Biochemist: The target is the Regulator of ribonuclease activity B domain-containing protein from Solimonas: MSEEATLEGEHREREQNRLAVEALEDNGDDLATPREIDHFIYFDDLDGLTRFEQQVQGLGFRLRHHVETEQGRPGLQVYRIDIPSLERIDEVTLPLYRAALACGGQYDGWESQVVE

The starting nanobody, numbered sequentially along its chain, is: QVQLQESGGGLVMTGGSLRLSCAVSGRTSGIHVMAWFRQAPGKEREFVSGMNLGRGLTYSADSVKDRFTISRDKTKNTVYLQMNSLKPEDTAVYYCAAGVRFPSHDIDRVDAYYYWGQGTQVTVSS

Predicted structure:
Amino acid sequence: MSEEATLEGEHREREQNRLAVEALEDNGDDLATPREIDHFIYFDDLDGLTRFEQQVQGLGFRLRHHVETEQGRPGLQVYRIDIPSLERIDEVTLPLYRAALACGGQYDGWESQVVE
Amino acid sequence: QVQLQESGGGLVMTGGSLRLSCAVSGRTSGIHVMAWFRQAPGKEREFVSGMNLGRGLTYSADSVKDRFTISRDKTKNTVYLQMNSLKPEDTAVYYCAAGVRFPSHDIDRVDAYYYWGQGTQVTVSS
């Protein structure tokens, strides 16, 4: 995997984060209240899933659900209390993006309830 | 409004298979999640399997993991539950449910779902 391809992927993740934060703000979110944020990651196999889960547990993420894609890929829905501000969200999601790549997986973004 | 109609229930021997269908009709544009719940006599309704339609993700209760598979046919507005390796403890009325709000982490909660079918009986005999 080239370093240039990894940096391009991180740029796309930052862009997706800005769009998600903007959507929260447009719906009245204060972007300052801590809340549970759910993240979605899919894997090529269960060995990668297990390694990822152990790694991010050390970062304070907890399992909410084991999931599968419609194609049968195993995945995780994990959560942690974070603030989804522009200043903070990249430092939340980019470690998950990198851990997913290292574990043979794909980070697919995050969700938050709107907090007004 | 939205109507849900289950079909495919019946009597089957232990170790057998059934496929349940849930036909969705009406104003379906706001539906984001679909799920199967079941209720055995004298018990609370419990989550079996669900699907986040937007992400194409499926969820299963531990008790049915590896035996039951939720799927959908996008062209027919139909959701399925393939039930394999059935056990007597799977005997229940199975309900299809639909959520119109975005019930992110609450896919396995009964109170996350607004629309419900009338149920279809599954009986697994020894």

Structural biologist: Every structure and binding effect here is computed, with nothing measured.

Biochemist: The first candidate combines p.Arg55Asn and p.Phe102Tyr. In CDR2, Arg55 lies against target Phe40 and forms salt bridges with target Asp108 and Glu111; Phe102, in CDR3, has no stable contact. Is affinity gained or lost?

Structural biologist: Predicted affinity falls sharply, and no reliable pose emerges. Short, neutral asparagine cannot replace those salt bridges, a plausible cause, though two residues change together.

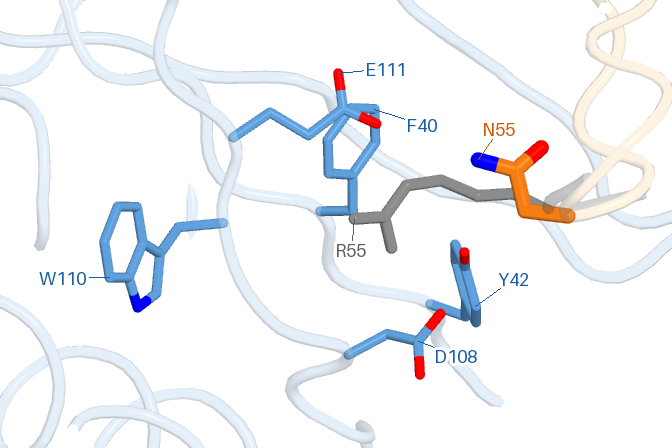
The p.Arg55Asn variant overlaid on the earlier pose near target Phe40, Asp108 and Glu111, with the old side chain gray, the new orange and target residues blue. Each close-up shows one of several predicted models, with close polar atoms joined by dashes; the text goes by what most predictions agree on, which may be fewer bonds.

Biochemist: Thr58, in CDR2, hydrogen-bonds to the backbone of target Glu68. Does p.Thr58Arg damage the interface?

Structural biologist: No, it is predicted to help, and becomes the working design. Arginine keeps the backbone pairing, adds a salt bridge to Glu68 and rests against target Glu70. Positive charge seems to suit this acidic stretch.

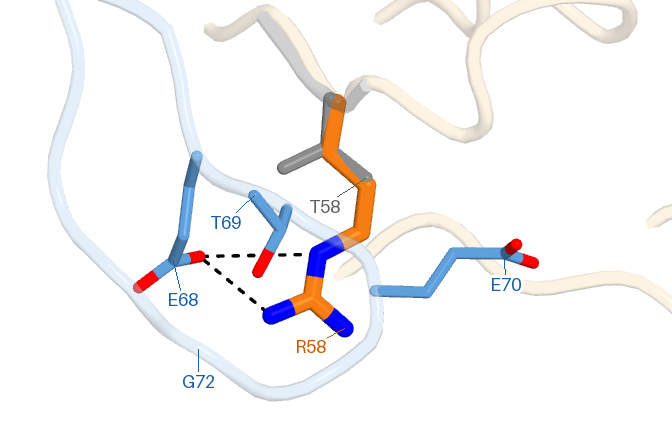
p.Thr58Arg beside target Glu68 and Glu70.

Biochemist: Asp106, in CDR3, has no consistent partner. Does p.Asp106Tyr make a stronger binder?

Structural biologist: No, a weaker one in the model. Tyrosine only grazes target Gln113, and binder His105 loses its backbone hydrogen bond to target His65. The bulky ring may unsettle the loop.

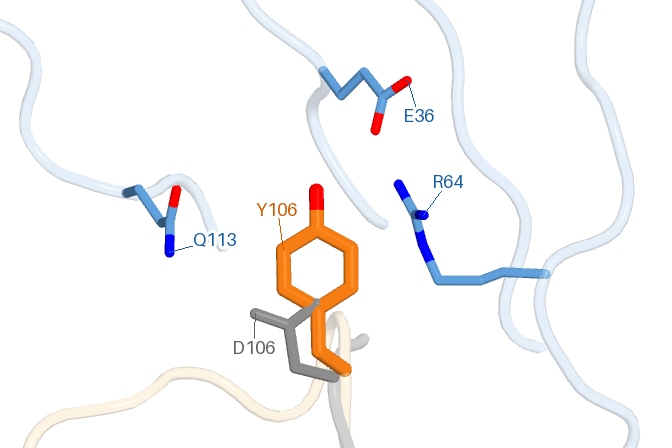
p.Asp106Tyr near target Glu36, Arg64 and Gln113.

Biochemist: Next come p.Arg101Glu and p.His105Pro in CDR3. Arg101 makes no lasting contact, while His105 touches target Asp38, Arg64 and Gln113 and bonds to His65. Does the pair qualify as an improvement?

Structural biologist: It qualifies; computed binding rises, and both join the working design. Pro105 retains the Arg64 contact and backbone bond to His65, Glu101 finds no partner, and binder Ser104 loses a hydrogen bond to target Gln77. These contacts don't explain the gain. Proline may stiffen the loop, but neither substitution is isolated.

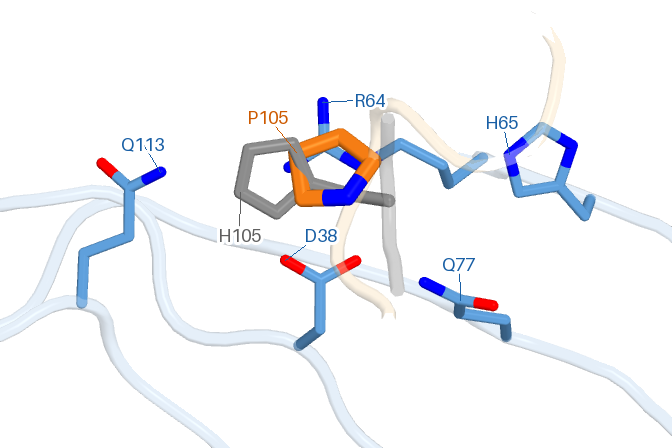
p.His105Pro among target Asp38, Arg64, His65 and Gln113.

Biochemist: With Pro105 against target Arg64 and bonded to His65, is p.Pro105Glu worse than the working design?

Structural biologist: Yes, it is predicted to be worse. Glutamate forms a salt bridge with Arg64, but approaches target Glu36 and loses the His65 bond. Repulsion and lost rigidity may outweigh the new bridge.

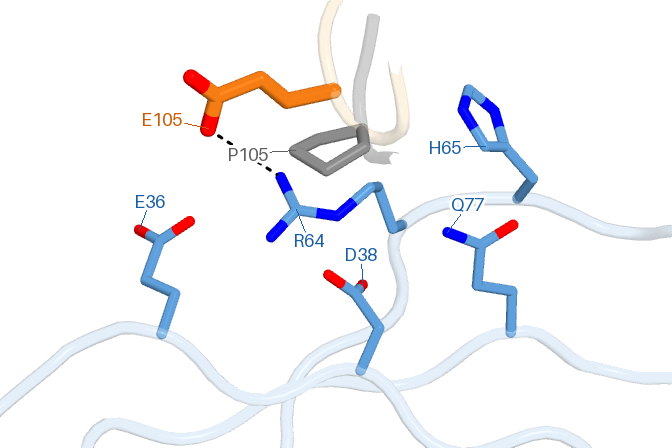
p.Pro105Glu near target Glu36, Arg64 and His65.

Biochemist: Binder Arg55 also hydrogen-bonds to the backbone of target Asp108, besides its salt bridges. Does p.Arg55Lys gain or lose affinity?

Structural biologist: It loses affinity in the prediction. Lysine still touches target Phe40 and Glu111, but the hydrogen bond and both bridges vanish. Charge alone seems insufficient; arginine's broad guanidinium group can engage several partners at once.

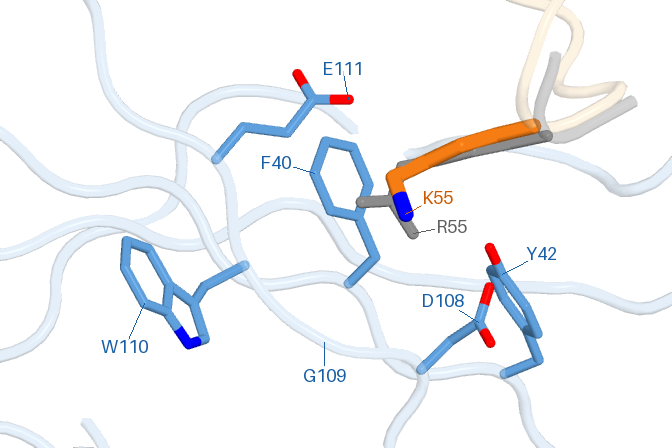
p.Arg55Lys near target Phe40, Asp108 and Glu111.

Biochemist: In CDR2, Leu57 nestles against target Phe40, Tyr42, Val67 and Thr69, while Tyr59 covers His65 and Val67 and hydrogen-bonds to Gln77. Do p.Leu57Ile and p.Tyr59Ala harm the interface?

Structural biologist: Yes, modelled binding suffers badly. Isoleucine keeps leucine's partners and adds target Glu68, but alanine retains only His65. A few contacts gained elsewhere don't compensate. Losing the tyrosine is a likely cost, though isoleucine may contribute.

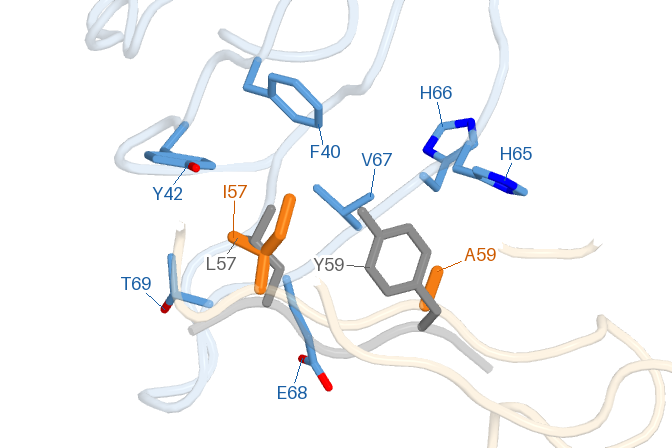
p.Leu57Ile and p.Tyr59Ala against target Phe40, Tyr42, His65 and Val67.

Biochemist: Binder Arg58 bridges to target Glu68, and Phe102 now brushes target Glu111. Is a candidate with p.Arg58Thr and p.Phe102Glu stronger?

Structural biologist: No, it is expected to bind more weakly. Threonine gives up the salt bridge and the contact with target Glu70, and Glu102 engages nothing consistently. That fits arginine's earlier benefit, without ruling out a cost from glutamate.

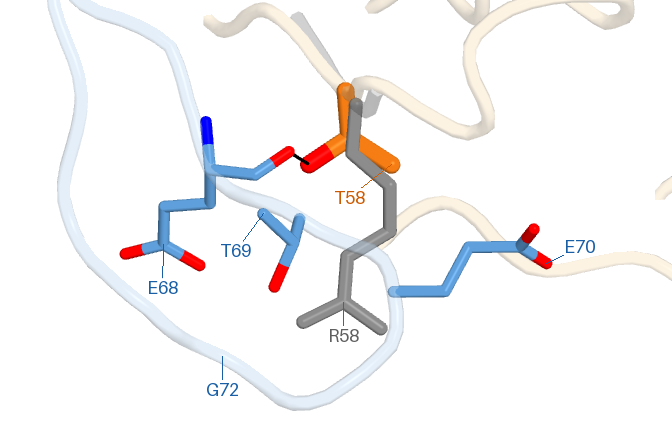
p.Arg58Thr beside target Glu68 and Glu70.

Biochemist: Binder Gly56 pairs its backbone with target Glu70, next to Leu57 on the hydrophobic patch. Would p.Gly56Asn with p.Leu57Ile count as progress?

Structural biologist: No, predicted binding drops steeply. Both positions keep their partners, but Glu70 loses its contacts with binder Met51 and Arg58 and its salt bridge to framework Arg72. Asparagine may distort a turn suited to glycine. However, both candidates carrying Ile57 fare badly, so its branching could also matter.

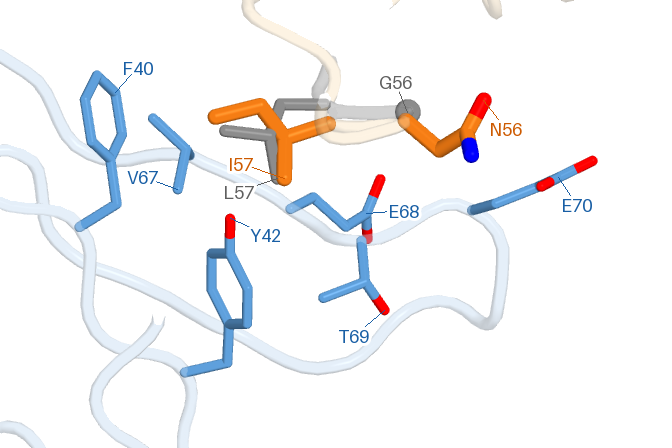
p.Gly56Asn and p.Leu57Ile near target Phe40, Tyr42, Val67 and Glu70.

Biochemist: Binder Arg55 and Arg58 hold salt bridges to target Asp108, Glu111 and Glu68. Are p.Arg55Leu and p.Arg58Pro together worse than the working design?

Structural biologist: Yes, far worse by prediction, with no dependable pose. Both charges disappear, and proline lacks the amide hydrogen that backbone pairing with Glu68 may need.

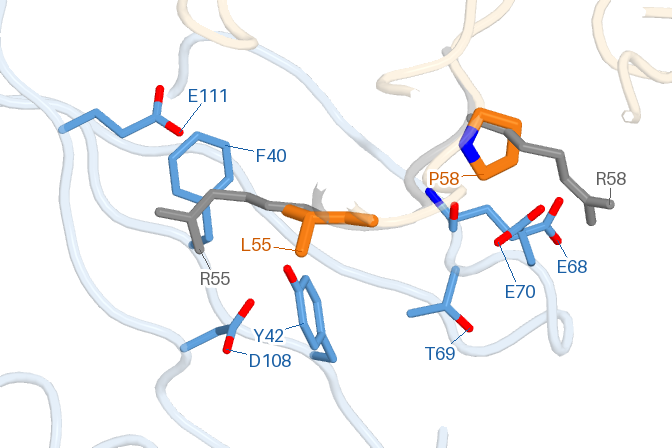
The p.Arg55Leu and p.Arg58Pro variant overlaid on the earlier pose near target Glu68, Asp108 and Glu111.

Biochemist: In CDR3, Pro103 skims target Glu111 and Ser104 skims target Gln77. Do p.Pro103Asn and p.Ser104Asn raise or lower affinity?

Structural biologist: They raise predicted affinity, giving a new working design. The asparagines only graze the target around Gln113, but binder His32 and Asn52 gain hydrogen bonds to Glu111, and Pro105 leaves target Arg64. The benefit probably comes indirectly from a rearranged loop, and neither substitution can take sole credit.

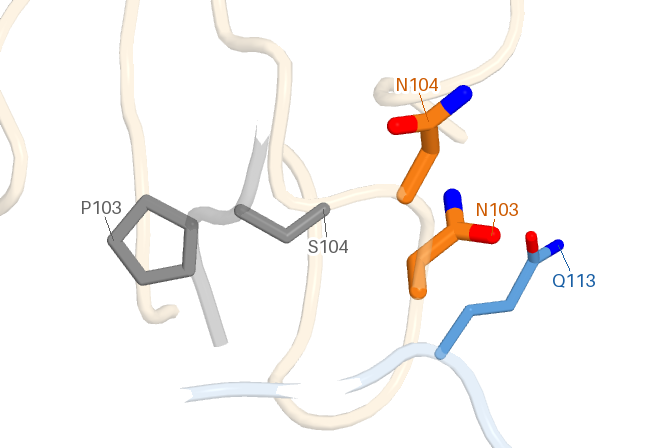
p.Pro103Asn and p.Ser104Asn near target Gln113, with the old binder overlaid on the new pose.

Biochemist: Binder Pro105 now contacts target Asp38, Glu111, Ser112 and Gln77, while Asp106 bridges to target Arg64 and hydrogen-bonds to His65. Do p.Pro105Arg and p.Asp106Arg hurt the interface?

Structural biologist: Yes, computed binding suffers. Arg105 gains a salt bridge to target Glu36 and a bond to Gln113, but sits near positively charged Arg64. Arg106 has no stable partner, and binder His32 and Asn52 release Glu111. This mixed-charge patch seems a poor home for two arginines.

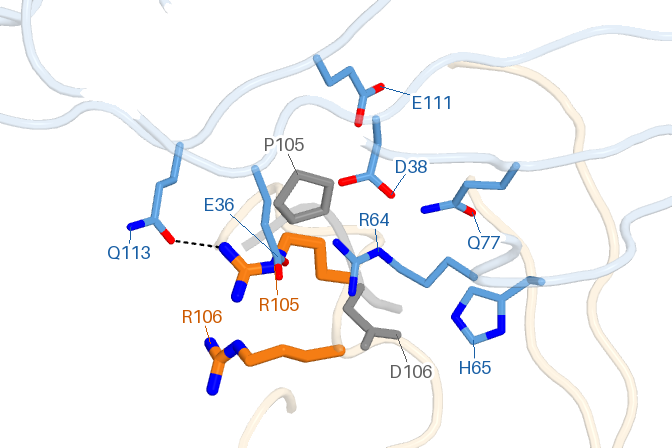
p.Pro105Arg and p.Asp106Arg near target Glu36, Arg64 and His65.

Biochemist: Binder Arg55 now also bonds to the backbone of target Trp110, and Arg58 still holds target Glu68. Do p.Arg55Ala and p.Arg58Asn give a stronger binder?

Structural biologist: No, a much weaker one in the model, without a credible pose. Neither replacement can form a salt bridge, which again suggests these arginines anchor the complex.

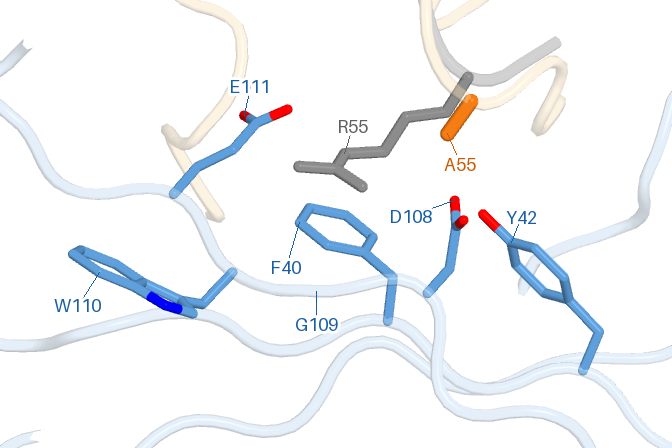
The p.Arg55Ala variant overlaid on the earlier pose near target Asp108, Trp110 and Glu111.

Biochemist: Binder Phe102 now lies against target helix residues Ala23, Leu24 and Asn27, and pairs its backbone with Val114. Does p.Phe102Leu qualify as an improvement?

Structural biologist: It doesn't; predicted binding is about flat, so the working design stands. Leucine merely brushes target Gln113, and binder His32 and Asn52 lose Glu111, while Asn103 picks up target Glu111 and Ser112. The loop seems able to trade one set of contacts for another.

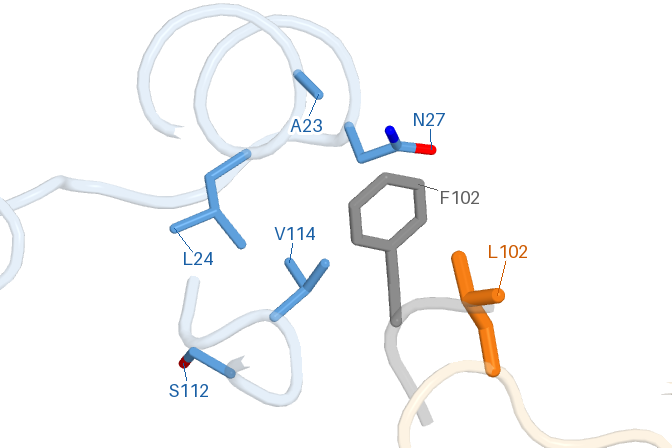
p.Phe102Leu near target Ala23, Leu24, Asn27 and Val114.

Biochemist: Binder Pro105 sits by target Asp38 and Glu111, and the binder's own Asp108 touches target His65. Is the candidate with p.Pro105Asp and p.Asp108Glu worse?

Structural biologist: Yes, its predicted binding is much worse. Glu108 keeps His65, but Asp105 has no lasting contact, and binder His32 and Asn52 again lose Glu111. Acidic neighbours may repel the aspartate, though the two effects cannot be separated.

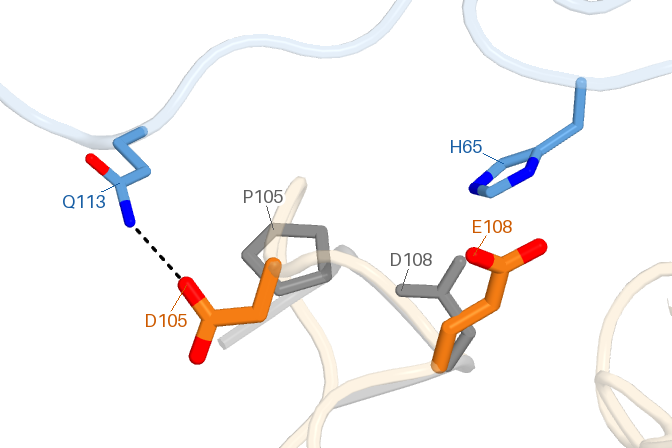
p.Pro105Asp and p.Asp108Glu near target His65 and Gln113, with the old binder overlaid on the new pose.

Biochemist: Which design is best overall?

Structural biologist: The one carrying p.Thr58Arg, p.Arg101Glu, p.Pro103Asn, p.Ser104Asn and p.His105Pro, predicted to bind far better than the start, with a confidently modelled interface: QVQLQESGGGLVMTGGSLRLSCAVSGRTSGIHVMAWFRQAPGKEREFVSGMNLGRGLRYSADSVKDRFTISRDKTKNTVYLQMNSLKPEDTAVYYCAAGVEFNNPDIDRVDAYYYWGQGTQVTVSS

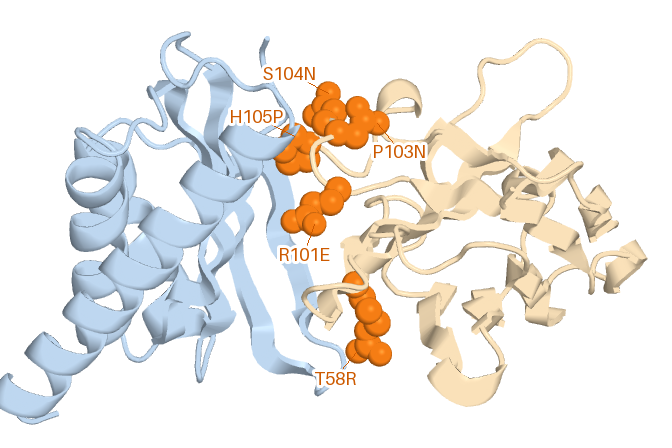
The final complex, with the target pale blue, the binder pale orange and side chains differing from the start as orange spheres.

Biochemist: So what does this target want from a binder?

Structural biologist: The predictions favor a CDR2 anchor, with Arg55 engaging target Asp108 and Glu111, and Arg58 engaging target Glu68. They favor keeping Gly56 beside target Glu70, Leu57 on the patch around target Phe40, and Tyr59 over target His65 and Val67, although those three change only in pairs. In CDR3, they favor Pro105, Asp106 facing target Arg64, and the asparagine pair at 103 and 104, while 102 accepts phenylalanine or leucine. They argue against replacing either CDR2 arginine, even with lysine at 55, placing a bulky residue at 106, or putting charge at 105, where the target offers both acidic and basic neighbours.